Nanobody Design Against a Caldicellulosiruptor Transposase

The target is the transposase IS204/IS1001/IS1096/IS1165 zinc-finger domain-containing protein from Caldicellulosiruptor.

Target sequence, possibly a single domain: MHNHNYITELLKSKDIILHQVVESEKEVELHISQTQKPHKCPKCGSITSKIHDYRVQRVKDVPIMGKRTYLVLRKRRYVCKECGKKFFEQISFWVSDNQ

Starting nanobody, numbered sequentially along the chain: QVQLVESGGGLVQAGDSLRLSCAASGRTDSNYAIGWFRQALGKEREFVAVILSIGGFTYYTDSVKGRFTISRDNAKNTVYLQMNSLKPEDTAVYYCARLRLPINIARIDTSDADYWGQGTQVTVSS

Here is the predicted structure of the unmutated complex.
């Protein structure tokens, strides 16, 4: 029986793209994004794929490789073409808020 | 350029173990993974296992989980595939490959590989 860390489980998702692994002396960063999908506007319900901008979130995870491990998640914000509402892509996985 | 050389294949009986080796030589960079693929007679080449070049993260196809273990020895620049509890269905030519990022680890296929080894035959008799 194996305990899976969060990163191992996350990388098993077909919706996650691993772009880069960056290692320094004490840290490992995994640079990821989600596959792009059309999203329903939370205000008006119209479907949009129009990207407004991107935000990067750096999330600490549990070390299992002898170094501090971080996810570097590039998140999309969409903009609704009908009502102008800006909103983040739906995140299909849980991220820890203990950094 | 990168060269990959597999070894360790052979003829064994069901239930036996084998360890495959993939020795890598040539220029390497930090944004790759090493994977094993296999091709049974009359079938398409399929993903078996992958290990990232940094961090030691591994991923396996469902049919080998719990039986196969991928590992690496950085001093020898060699990746291993330990295959336990072998079944006749594991019979195939096994290929080592270098995979480039970006990749979707859950959907690895042959198009993700930029360098291939020549393959080593594994035959499991019942």
């Amino acid at each position: 029986m194996h305990n899976h860390n969060y990163i191992t489980e996350l990388l098993k998702s077909k919706d996650i793209i691993l772009h880069q692994v960056v290692e320094s002396e004490k840290e490992v960063e995994l640079h990821i994004s989600q596959t792009q999908k059309p999203h329903k506007c939370p205000k008006c319900g119209s479907i949009t794929s129009k990207i407004h901008d991107y935000r990067v979130q750096r999330v600490k995870d549990v070390p299992i490789m002898g170094k501090r491990t971080y996810l570097v998640l590039r998140k999309r914000r969409y903009v609704c073409k009908e009502c102008g509402k800006k909103f983040f892509e739906q995140i299909s996985f849980w991220v820890s808020d203990n950094q | 350029q990168v060269q990959l050389v597999e070894s360790g294949g052979g003829l064994v009986q069901a239930g036996d173990s084998l360890r495959l080796s993939c020795a890598a030589s040539g220029r390497t960079d930090s944004n790759y993974a090493i994977g094993w693929f296999r091709q049974a007679l009359g079938k398409e080449r399929e993903f078996v296992a992958v290990i990232l070049s940094i961090g030691g993260f591994t991923y396996y196809t469902d049919s080998v989980k719990g039986r196969f273990t991928i590992s690496r020895d950085n001093a020898k620049n060699t990746v291993y595939l330990q295959m336990n509890s072998l079944k006749p269905e594991d019979t195939a030519v096994y290929y080592c490959a270098r995979l480039r990022l970006p990749i979707n680890i859950a959907r690895i296929d042959t198009s993700d590989a930029d360098y291939w080894g020549q393959g080593t035959q594994v035959t499991v008799s019942s």

The structures here are predicted, and every binding outcome is computed from their interfaces rather than measured.

1. Problem: What do L52I and S53W in CDR2, with N104I in CDR3, do to the starting nanobody? Solution: Predicted affinity rises, making this the running best. I104 gives up asparagine's hydrogen bond to the target K14 backbone but lies against both target K14 and I17, and binder R107 takes over that bond. I52 still meets target L18, while W53 finds no lasting partner. Added nonpolar contact may help, though the changes share the credit.

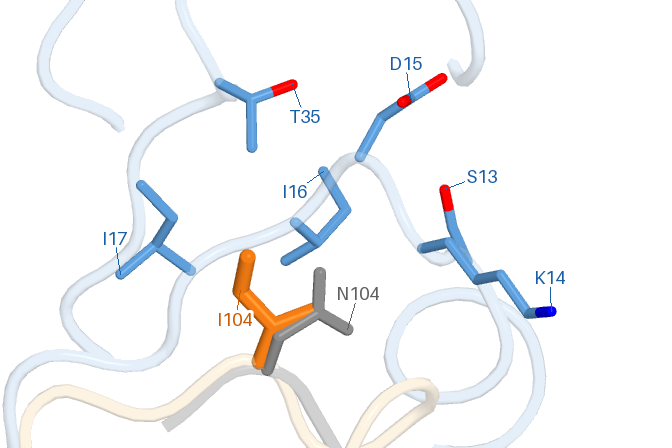
N104I near target K14 and I17, with the old side chain gray, the new one orange and target residues blue. Here and below, any dashes link polar atoms that lie close in one sampled model; the discussion ignores those that don't recur across predictions.

2. Problem: How does the running best respond to N31F in CDR1 with G55K and F57P in CDR2? Solution: The predicted effect is negative. F31 loses asparagine's contact with target Q20 and its hydrogen bond to the target V21 backbone, which a phenyl ring cannot make. K55 reaches target M65. Position 57 keeps target L30 but trades V28 and I64 for I7 and L11, so the loss may include a reseating of CDR2.

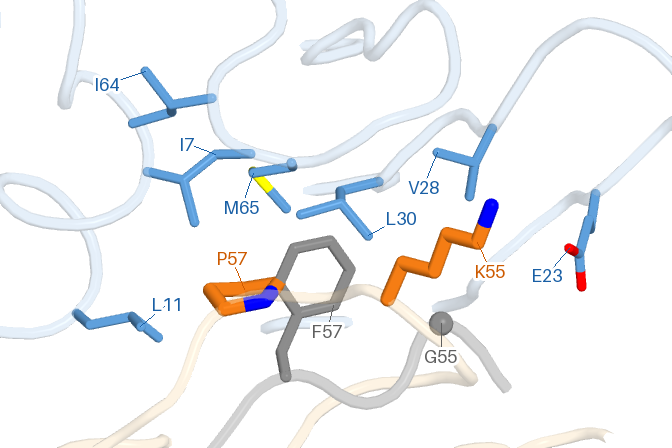
F57P and G55K near target I7, L11, L30 and M65.

3. Problem: What follows from I54V alone, in CDR2? Solution: It is predicted to be tolerated, and the running best stands. Valine keeps isoleucine's contacts with target V21 and E23 and adds V22, so the extra carbon seems dispensable.

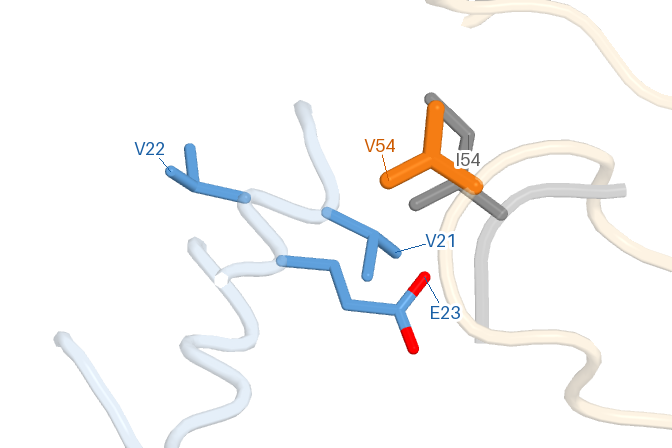
I54V beside target V21, V22 and E23.

4. Problem: How do I52S and Y59I in CDR2 fare alongside L101N in CDR3? Solution: They bring a large predicted loss. Previously, I52 met target L18, Y59 met target K12, and L101 covered target L18, H19 and Q20. The new complex cannot be placed reliably. Turning both nonpolar neighbors of target L18 polar is a plausible cause.

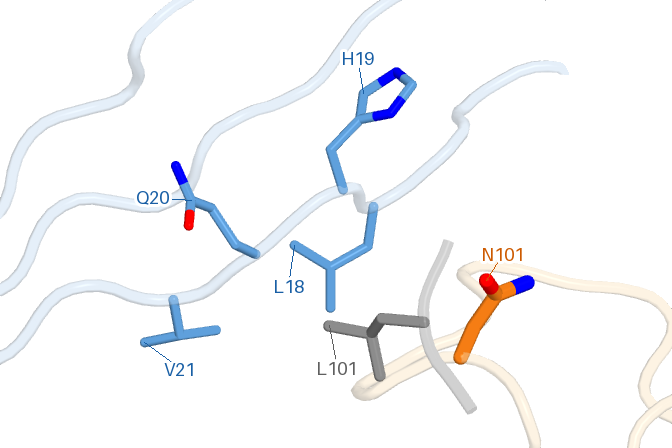
L101N, overlaid on the earlier design's pose, near target L18 through V21.

5. Problem: What comes of D29F in CDR1, I54F in CDR2 and I104N in CDR3? Solution: Predicted affinity falls. Position 29 stays unengaged, and position 54 leaves target V21 and E23 for M65. Where I104 rested on target K14 and I17, asparagine only grazes I16, I17 and T35. Binder N31 also loses its hydrogen bond, so several weakened contacts may contribute.

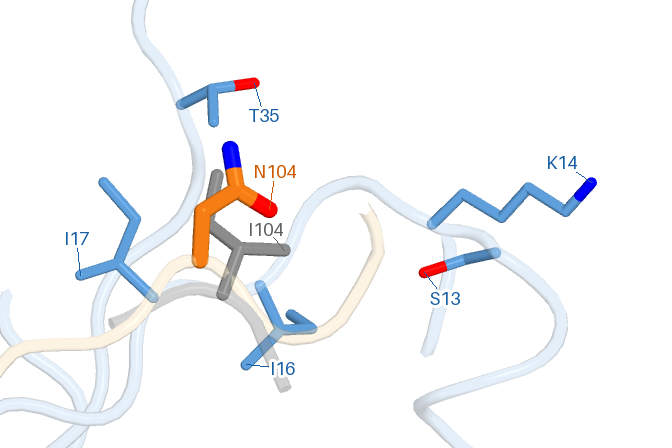
I104N among target K14, I16, I17 and T35.

6. Problem: What does L101Y in CDR3 do by itself? Solution: It is predicted to be advantageous and joins the running best. Tyrosine keeps leucine's contacts with target L18 and H19 and reaches V21 instead of Q20, although binder I52 slips off target L18. The broad ring probably covers this strand better.

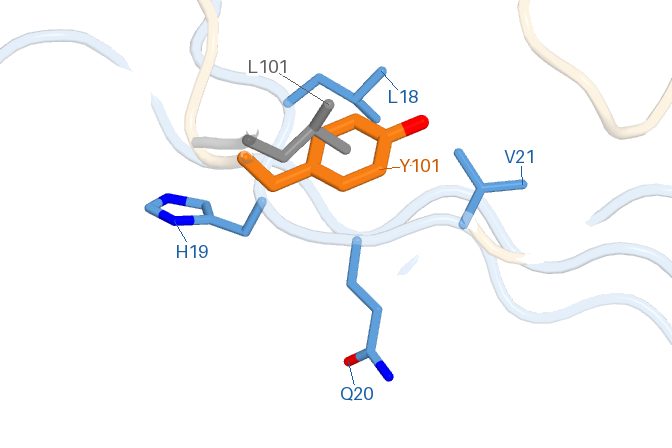
L101Y beside target L18, H19, Q20 and V21.

7. Problem: How does a design with G55M in CDR2 and I103N and I104F in CDR3 compare? Solution: Predicted affinity falls sharply. G55 had only brushed the target, I103 had paired its backbone with target L18, and I104 had met target K14 and I17. No dependable binding arrangement emerges, so the cause is unresolved, though disturbing the backbone pairing is one possibility.

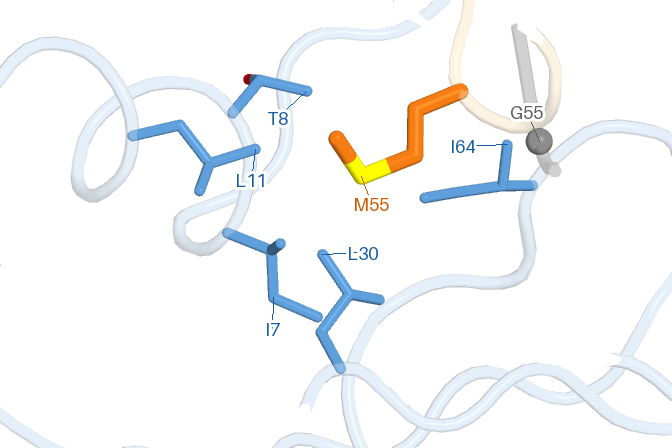
G55M with target I7, T8, L11, L30 and I64.

8. Problem: What happens with F57L in CDR2 plus Y101I and I103L in CDR3? Solution: The result is a predicted loss. Position 57 keeps target L11 and swaps T8 for I7, while L103 preserves the backbone hydrogen bond to target L18. I101 retains only H19 of tyrosine's three target partners, making reduced strand coverage a likely contributor.

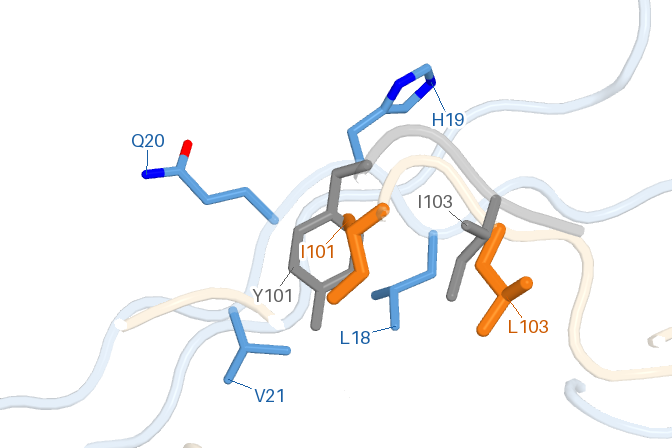
Y101I and I103L along target L18 through V21.

9. Problem: What is the effect of I52V and F57L in CDR2 with I104M in CDR3? Solution: The combination is predicted to be severely damaging. I52 had rested on target V21, but the shorter valine only skims L18 and V21. Position 57 trades target T8 for L30, and position 104 trades target K14 for T35. Looser contact in both loops may matter, but the shifts do not clearly explain so large a drop.

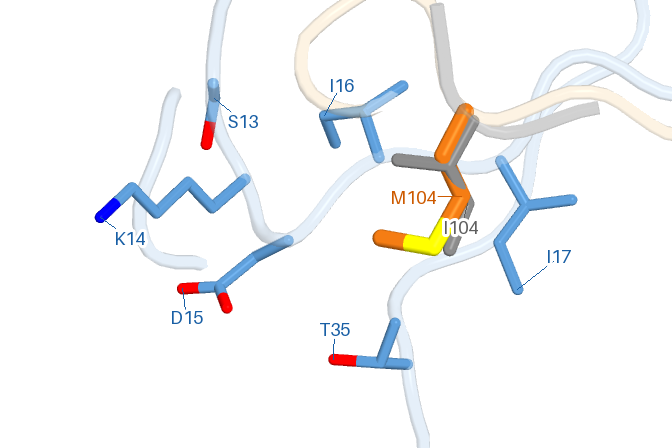
I104M near target K14, I17 and T35.

10. Problem: Where do I52G in CDR2 and I103L and I104N in CDR3 leave the design? Solution: Predicted affinity drops. Glycine, lacking a side chain, loses position 52's contact with target V21. L103 keeps the backbone pairing, and N104 still meets target K14 and I17 while adding a hydrogen bond to the K14 backbone. That bond apparently cannot offset the nonpolar bulk removed.

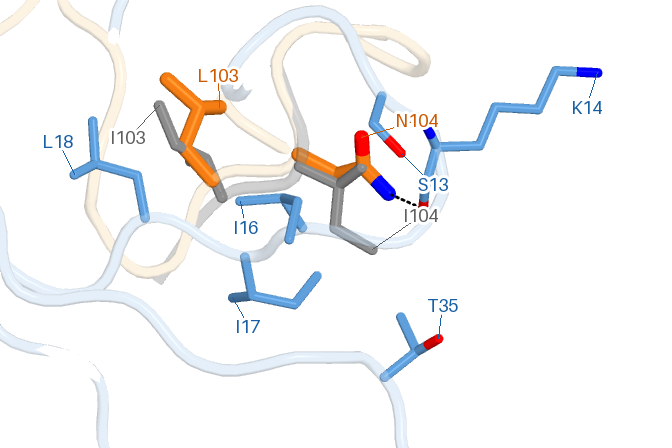
I104N and I103L beside target K14, I17 and L18.

11. Problem: What does the single CDR3 change A106Y do? Solution: The predicted effect is strongly negative. Tyrosine keeps alanine's contact with target K14 and adds S13, but binder I104 and R107 both lose their hold on target K14. The ring probably crowds its neighbors away from this target loop.

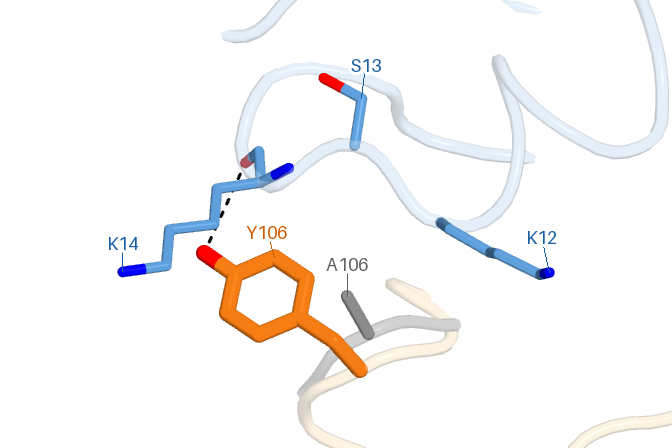
A106Y next to target K12, S13 and K14.

12. Problem: How do Y59L in CDR2 and Y101I and I104L in CDR3 perform together? Solution: A large predicted loss follows. Position 59 moves from target K12 to L11, I101 again holds only target H19, and position 104 abandons target K14 and I17 for D15, an acidic partner ill suited to leucine. Binder I105 gains a backbone hydrogen bond with target I16, suggesting that CDR3 has shifted.

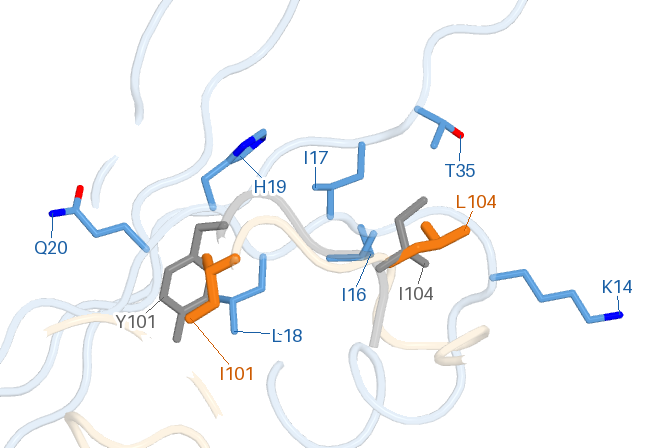
I104L and Y101I near target K14, I17, L18 and H19.

13. Problem: What does Y101G in CDR3 do on its own? Solution: It is predicted to be damaging. Tyrosine covered target L18, H19 and V21, whereas glycine scarcely reaches the first two. This supports a role for the ring, though added loop flexibility could also matter.

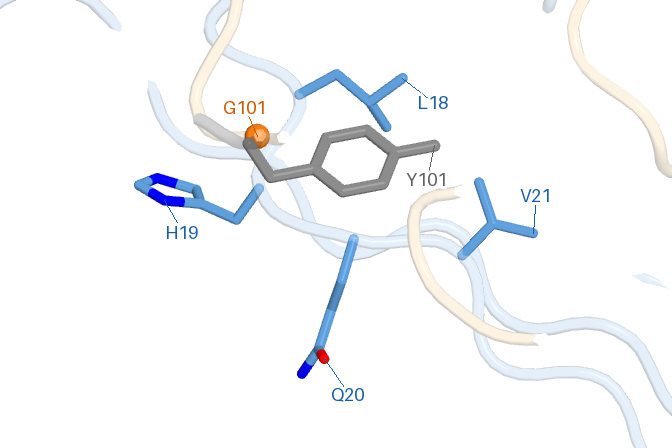
Y101G beside target L18, H19 and V21.

14. Problem: How does I54V in CDR2 behave now that binder Y101 is present? Solution: Predicted affinity is essentially unchanged, so I54 stays. Isoleucine met target V21, E23 and V28, while valine has no consistent partner. Those contacts seem to contribute little.

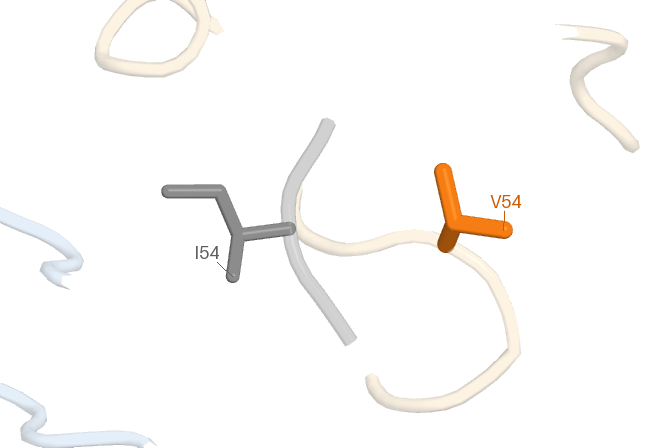
I54V, with the old binder overlaid on the new pose and no target residue close enough to draw.

15. Problem: What results from I34M in CDR1, F57L in CDR2 and R107L in CDR3? Solution: They give a predicted gain and become the running best. Position 34 stays off the interface, and position 57 moves from target T8 and L11 to L30. L107 keeps arginine's contact with target K14 without placing a positive charge beside it, which plausibly helps. Binder I52 regains target L18, W53 reaches target K67, and Y59 hydrogen-bonds to the target T8 backbone. No change is isolated, and F57L also appeared in two predicted losses.

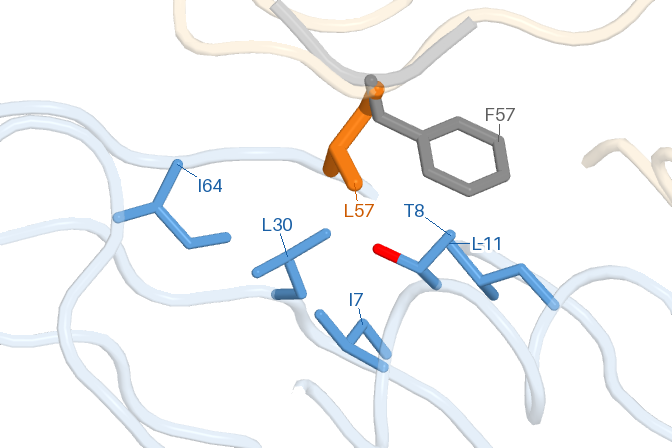
F57L among target I7, T8, L11, L30 and I64.

16. Problem: What does I105W in CDR3 do? Solution: Predicted affinity falls steeply. Isoleucine sat against target L11, but with tryptophan no trustworthy placement is found. The large ring probably cannot fit beside the target helix.

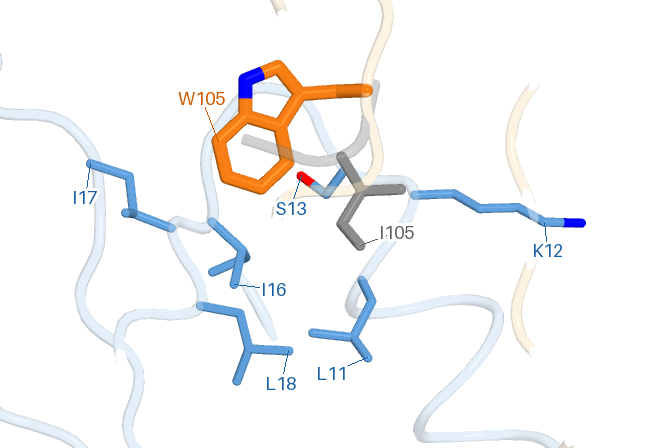
I105W near target L11, I16 and L18.

Design 15 is the overall best, with a confidently modelled interface and a large predicted gain over the start. It carries I34M, L52I, S53W, F57L, L101Y, N104I and R107L.

Final sequence: QVQLVESGGGLVQAGDSLRLSCAASGRTDSNYAMGWFRQALGKEREFVAVIIWIGGLTYYTDSVKGRFTISRDNAKNTVYLQMNSLKPEDTAVYYCARLRYPIIIALIDTSDADYWGQGTQVTVSS

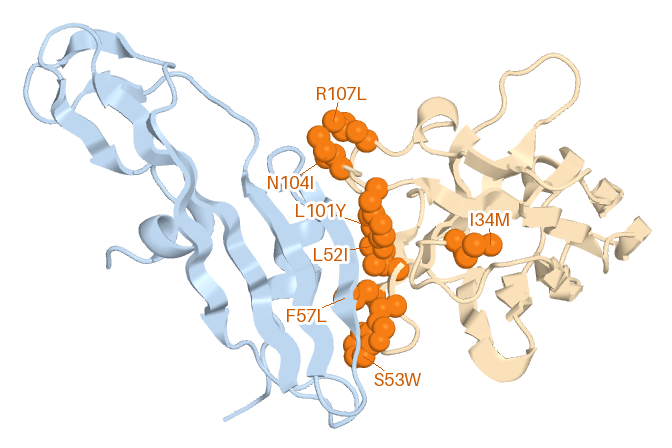
The final complex, with the target pale blue, the binder pale orange and side chains that differ from the start as orange spheres.

For this target, the predictions favor a largely nonpolar CDR3 along the target's I17 to Q20 strand and neighboring K14 loop. On the binder, they prefer tyrosine at 101 over leucine or glycine, a backbone pairing from I103 to target L18, a moderate aliphatic side chain at 105 against target L11, and a small residue at 106. Isoleucine at 104 and uncharged leucine at 107 appear to suit target K14, though both were tested only alongside other changes.

The favored CDR2, also supported by combined changes, places I52 on target L18, W53 against target E23, V28, I64 and K67, L57 on target L30, and Y59 along the target helix at T8, L11 and K12. Binder position 54 accepts isoleucine or valine. The predictions argue most clearly against bulky rings at binder 105 or 106 and against stripping the side chain from 101, and more tentatively against shrinking 52 or replacing I104.